The target was Maturase K from Rotaria.

Target sequence: MWRIAYPNVTGIRISSQLLMLSKLIDNPIIIPIFKQIKMMKLITETFYFPSNFALKFVQRFPSLIDIELHVLLSFDNCVSVINTFLIYLENLHYVKSNCYQDTLFDDPFSRDYIIKNRRRSFPGNIVDEEKVIVKNNGEVIQIWLI

Starting minibinder: EDDKDKKILSLVLEREDKNGKKSYVQLELIVDKDNADILKDFIEKVVIDVFEDFVKNNDGTNVKKKIKIKK

Predicted starting complex, target first:
Amino acid sequence: MWRIAYPNVTGIRISSQLLMLSKLIDNPIIIPIFKQIKMMKLITETFYFPSNFALKFVQRFPSLIDIELHVLLSFDNCVSVINTFLIYLENLHYVKSNCYQDTLFDDPFSRDYIIKNRRRSFPGNIVDEEKVIVKNNGEVIQIWLI
Amino acid sequence: EDDKDKKILSLVLEREDKNGKKSYVQLELIVDKDNADILKDFIEKVVIDVFEDFVKNNDGTNVKKKIKIKK
């Protein structure tokens, strides 16, 4: 009975209120479905993504390859959340996140910083340095790892 | 290519607050075409029950659902 095969689900687009406020992310029936998801788009710019939620997020979605965050994030929280993704998501290829705070100073994500973190976190993985691209226009941060 | 073998299961939950204002939350899952019907009933039950419990505990509004298989 507990060996019932779960449907193959590869992508999710979800309102942040449903995922975070409804406790859906902790539902034991749904968690096995979340673990196989490879593409995530989290939407609803009027809802705040707390940085301490990022650890639970990566625990529930360990297979993510592509992530887009369209939520309310301060710059410091955005940096913290993206760092959590880089440290814990082994298969990550792409991250896009909006930031509503001004960031005209130092870029928090240099190519070298990302490459070092990926190699430290996942020493068995090959990081193609030429494929690592960071774009930050002060409103949106995009990171390609492949 | 891979997209033609995929379907989107779309769930939209409508709530109405105590002032009569309507808002929507959504969930869309990209699934293999063979899994779409099986997953529909499973997700509908779990997601709706979880969200209805949240709404009842927080703002006492009505929740209506619309579930569609797209593509």

All structures and binding outcomes described here are computational predictions, and none was measured.

## Candidate 1

Mutating the binder's L to W at position 27, in its second strand, sent computed binding down. L27 had rested against the target's strand residues I12 and I14, whereas the tryptophan variant could not be placed reliably on the target. The indole ring was probably too bulky for this hydrophobic site.

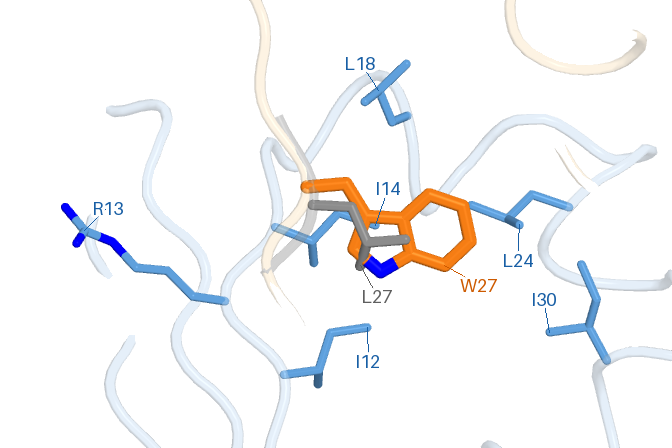
L to W at position 27 near target I12, I14 and L18, with the old side chain in gray, the new one in orange and target residues in blue. In every panel, a dashed line is a polar contact in that particular model; the text goes by what most predictions agree on, which may be fewer bonds.

## Candidate 2

With V to Q at position 31, further along that strand, computed binding fell. Valine had made a nonpolar contact with V9 in a target loop, and glutamine left the binding arrangement uncertain. A longer, polar side chain may have been a poor match for that spot.

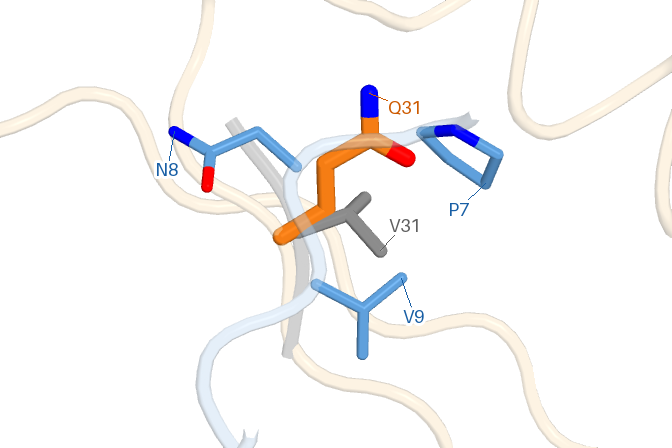
V to Q at position 31, with target P7, N8 and V9.

## Candidate 3

The mutation L to R at position 27 lowered computed binding. Leucine's contacts with target I12 and I14 gave way to a complex that could not be modelled with confidence. Like tryptophan, arginine is larger than leucine, and it would also have brought a charge to a nonpolar surface.

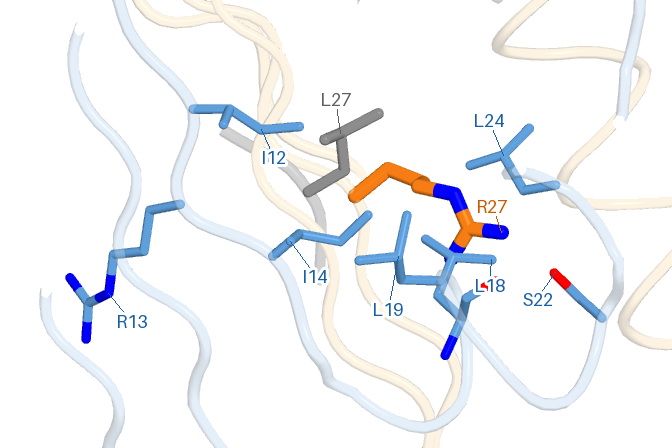
L to R at position 27, with the variant overlaid on the earlier pose near target I12, I14 and L18.

## Candidate 4

Computed binding went down with E to Q at position 28, also in the second strand. E28 had engaged target R13 through backbone hydrogen bonds, side-chain packing and a salt bridge. No dependable pose emerged for the variant. Because glutamine has nearly the same shape but is neutral, the lost charge was the likely cause.

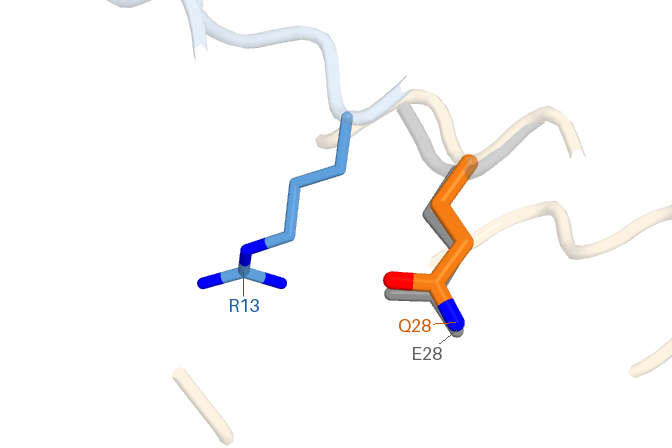
E to Q at position 28, with target R13.

## Candidate 5

For I to T at position 30, in the same strand, computed binding went up. Threonine preserved isoleucine's backbone pairing with target T10 and G11 and its contact with G11, and a further hydrogen bond appeared between the binder backbone and T10. A smaller, polar residue that still favors strands may have let the two chains settle together better. This candidate replaced the starting design as the incumbent, the design on which subsequent mutations were made.

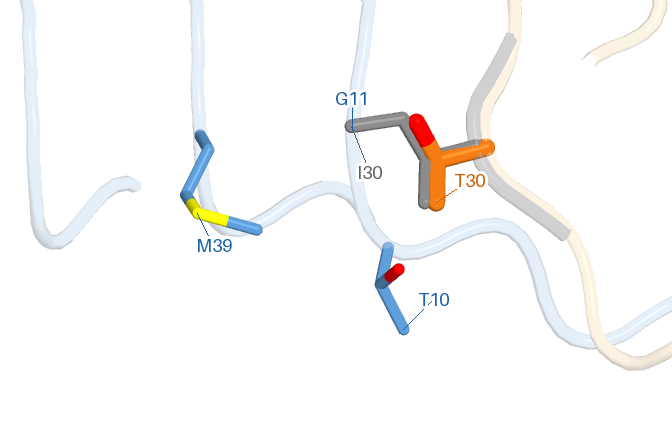
I to T at position 30, with target T10, G11 and M39.

## Candidate 6

Changing E to Y at position 28 reduced computed binding. Tyrosine still lay against target R13 and kept the backbone pairing, but the salt bridge was gone. Together with the glutamine result, this suggested that R13 was best met by a negative charge.

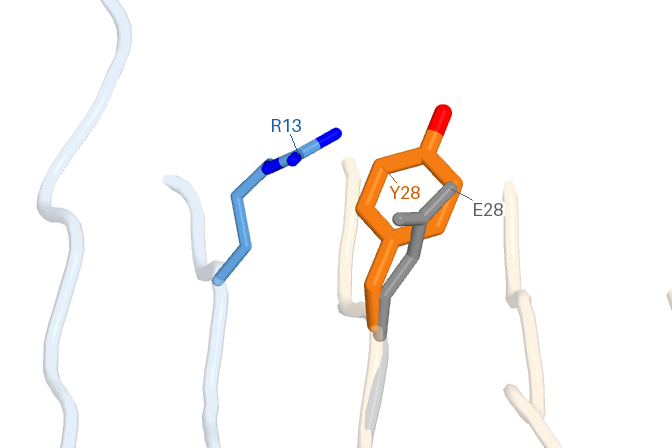
E to Y at position 28, with target R13.

## Candidate 7

After L to I at position 27, computed binding stayed about level. Isoleucine maintained the contacts with target I12 and I14 and also reached L18, in a target helix. The site thus appeared to accept an aliphatic residue of leucine's size, although the extra contact brought no clear benefit. The incumbent kept L27.

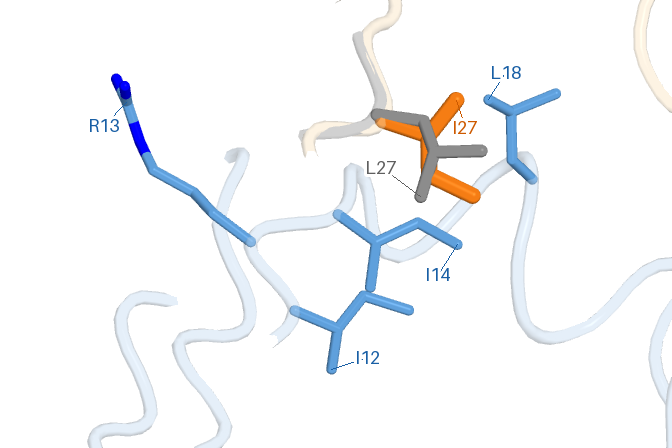
L to I at position 27, with target I12, I14 and L18.

## Candidate 8

The mutation L to F at position 39, in the binder's first helix, left computed binding essentially unchanged. Leucine had touched the target's loop residues P7 and V9, and phenylalanine touched these as well as I33. There seemed to be room for a larger hydrophobic group but little to gain from one, and L39 was retained.

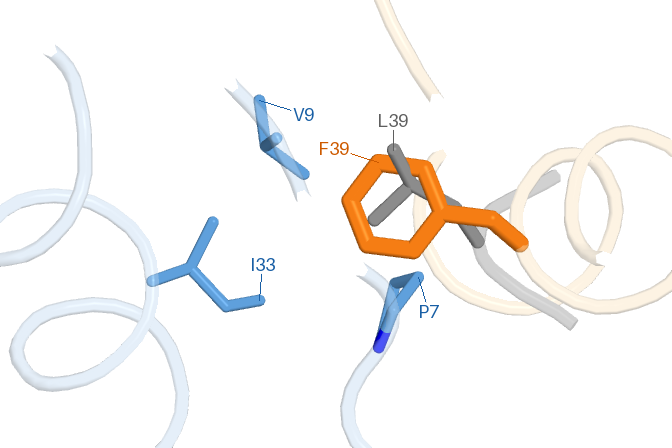
L to F at position 39, with target P7, V9 and I33.

## Candidate 9

Computed binding declined with V to R at position 31. Where valine had met target V9, arginine found no lasting partner, and the binder adopted a different pose. A long, charged side chain probably could not be accommodated in the original arrangement.

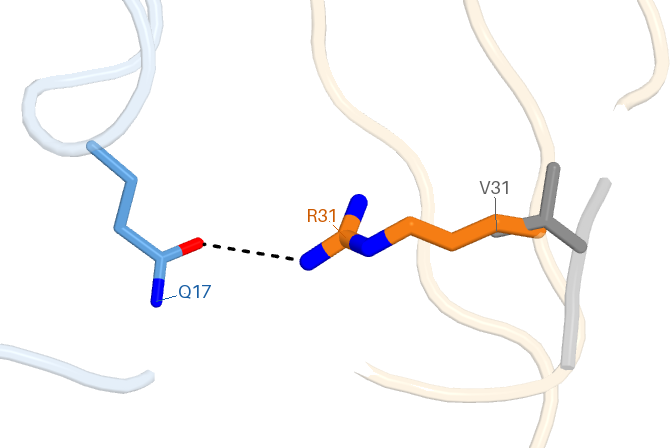
V to R at position 31, with the old binder overlaid on the new pose and target Q17 drawn.

## Candidate 10

With V to Q at position 50, in the first helix, computed binding dropped. Valine had nestled against target L21, K23 and L24. Glutamine formed hydrogen bonds to the backbone of K23 and L24 but packed only against K23, while binder F42 gained a contact with target I30. The new polar interactions apparently did not make up for the lost packing against the leucines.

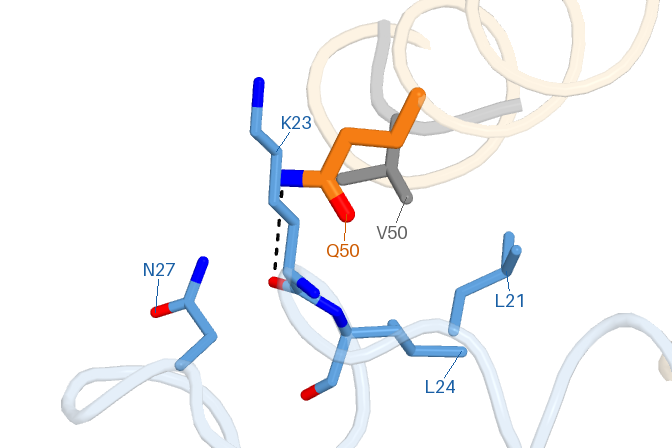
V to Q at position 50, with target L21, K23, L24 and N27.

## Candidate 11

Changing D to E at position 53, a turn further along the helix, sent computed binding sharply up. Aspartate had made no persistent contact with the target. Glutamate lay against target L21 and K23 and formed hydrogen bonds to the backbone of S22 and K23 and to the S22 side chain. Its extra methylene probably brought the carboxylate within reach of these groups.

Other contacts shifted as well: binder V25 gained target L18 and binder V46 gained target N27 and I29, while binder V47 and F51 lost L18. This candidate, carrying T30 and E53, became the incumbent.

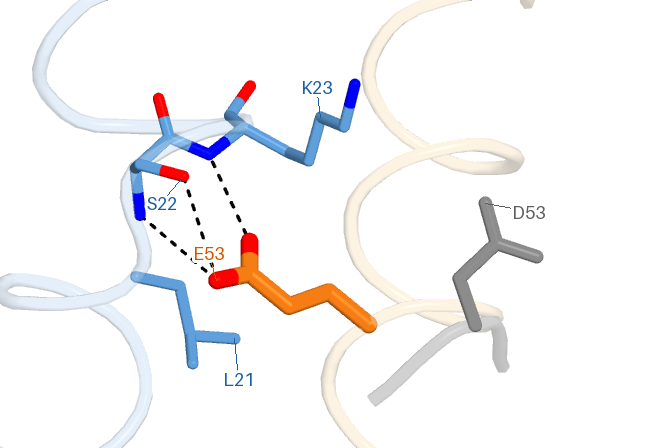
D to E at position 53, with target L21, S22 and K23.

## Candidate 12

For F to Y at position 54, the next residue in the helix, computed binding went down steeply. Both rings contacted target L18 and L21, although binder F42 lost its contact with target I33. The added hydroxyl may have been unfavorable beside the leucines, but the contacts alone did not explain so large a fall.

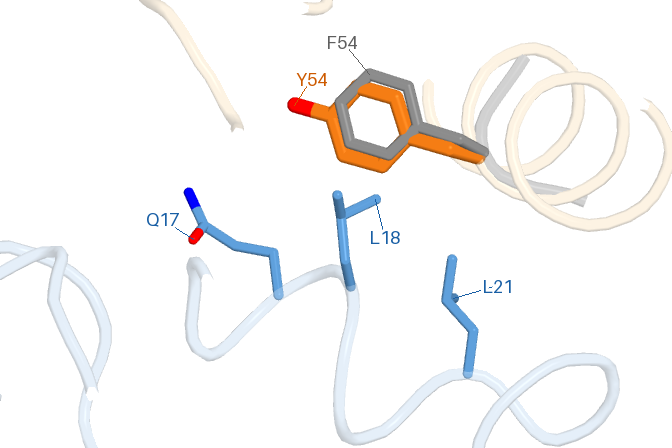
F to Y at position 54, with target Q17, L18 and L21.

## Candidate 13

The mutation V to I at position 31 produced a large drop in computed binding. Valine had sat against target V9, whereas isoleucine only grazed N8 and V9. Distant contacts also disappeared, those of binder V46, D49 and E53 with target N27, K23 and L21, respectively. Since glutamine, arginine and isoleucine are all larger than valine, size rather than polarity alone seemed to be the constraint here.

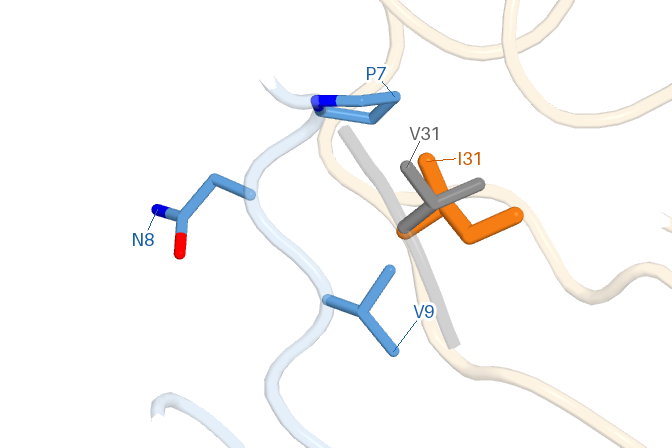
V to I at position 31, with target P7, N8 and V9.

## Candidate 14

Computed binding fell after V to K at position 46, in the first helix. Valine had contacted the target's loop residues N27 and I29, and lysine retained only I29. Binder V47 and F54 picked up target I30 and S22, but binder V25 lost target L18, and binder D49 and V50 both lost target K23. A long, positive side chain may have unsettled the helix where it approached that lysine.

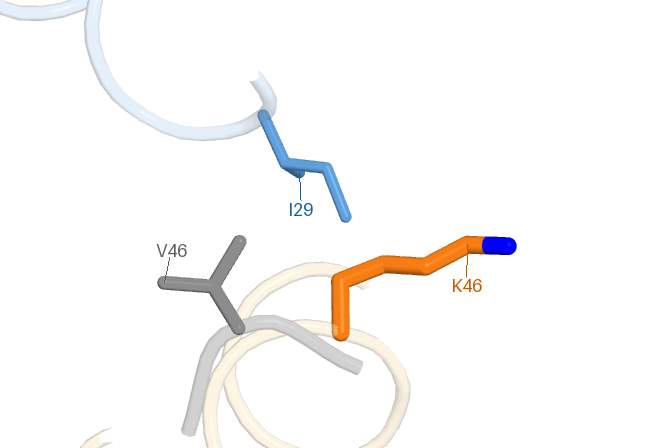
V to K at position 46, with the old binder overlaid on the new pose and target I29 drawn.

## Candidate 15

With F to M at position 54, computed binding went down substantially. Phenylalanine had spanned target L18 and L21, but methionine reached only L21. Binder V25 also lost L18, and binder V46 lost target N27 and I29. Taken with the tyrosine result, this suggested that the site needed both the shape of an aromatic ring and a wholly nonpolar side chain.

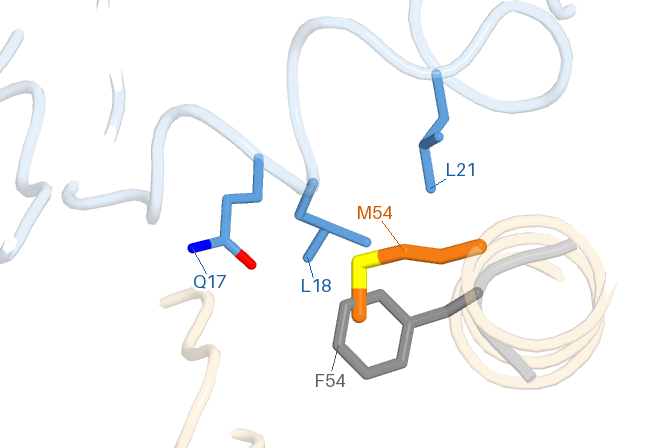
F to M at position 54, with target Q17, L18 and L21.

## Candidate 16

Changing L to A at position 29, in the second strand, brought computed binding down. Leucine had packed against target V9 and I12, while alanine made only glancing contact with V9, G11 and I12. Binder F54 also lost target L18. A methyl group was probably too small to cover this hydrophobic patch.

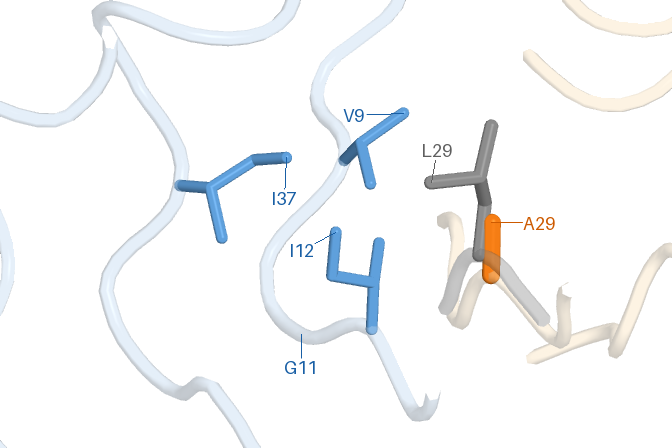
L to A at position 29, with target V9, G11, I12 and I37.

## Candidate 17

Computed binding rose with Q to V at position 26, in the second strand. Both residues used their backbone to hydrogen-bond with target S15, and both touched target I43, so the contacts did not account for the gain. Valine's preference for strands, or its better nonpolar match to I43, may have contributed. This candidate became the incumbent, adding V26 to T30 and E53.

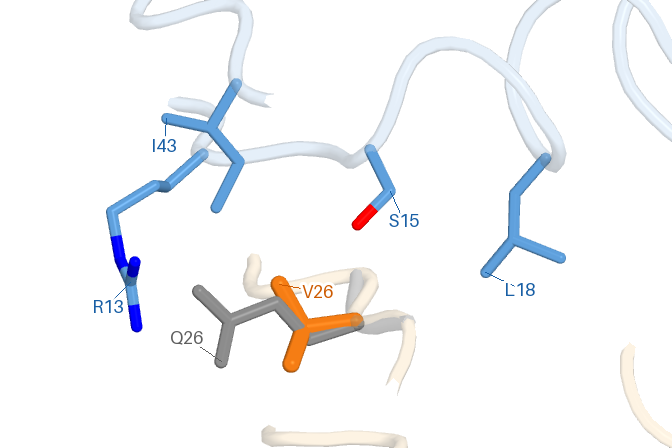
Q to V at position 26, with target R13, S15, L18 and I43.

## Candidate 18

After N to Y at position 58, late in the first helix, computed binding fell sharply. Asparagine had had no regular partner on the target, and tyrosine merely brushed target Q17 and F47. A bulky ring at the edge of the interface might have disturbed the fit, but such faint contacts left the size of the loss unexplained.

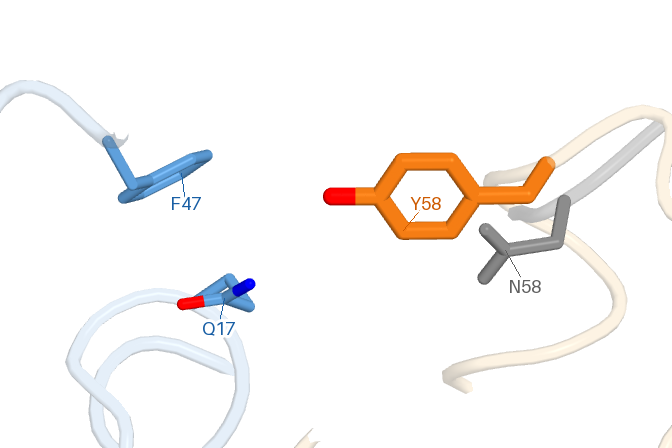
N to Y at position 58, with target Q17 and F47.

## Final design and target preferences

The best design overall was candidate 17, which carried Q to V at position 26, I to T at position 30 and D to E at position 53. Its interface was modelled with confidence, and its computed binding was far above that of the starting design.

Final sequence: EDDKDKKILSLVLEREDKNGKKSYVVLELTVDKDNADILKDFIEKVVIDVFEEFVKNNDGTNVKKKIKIKK

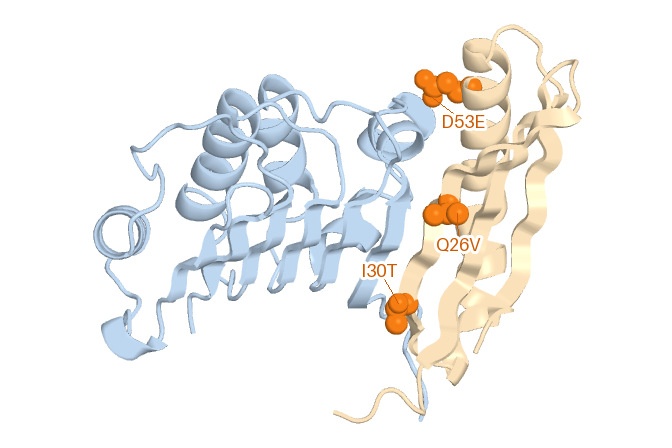
The whole final complex, with the target in pale blue, the binder in pale orange and the side chains that differ from the start as orange spheres.

The predictions favored a binder strand paired with the target's T10 to S15 segment through the backbones of binder positions 26, 28 and 30. Valine was preferred at 26, beside target I43, threonine at 30, and a negatively charged glutamate at 28, opposite target R13. The intervening binder positions called for nonpolar side chains of the proper size: leucine or isoleucine at 27 against target I12 and I14, leucine at 29 against V9 and I12, and valine at 31 against V9.

In the binder's helix, the predictions favored compact hydrophobic residues at 46 and 50, facing target N27 and I29 and target K23 and L24, respectively. They also favored phenylalanine at 54, across target L18 and L21, and accepted either leucine or phenylalanine at 39. The largest computed gain came from glutamate at 53, which was long enough to hydrogen-bond with target S22 and K23.

The changes to avoid, on these predictions, were enlarging binder position 27 or 31, removing the charge at 28, trimming 29 to alanine, placing long polar or charged residues at 46 or 50, exchanging F54 for tyrosine or methionine, and introducing tyrosine at 58.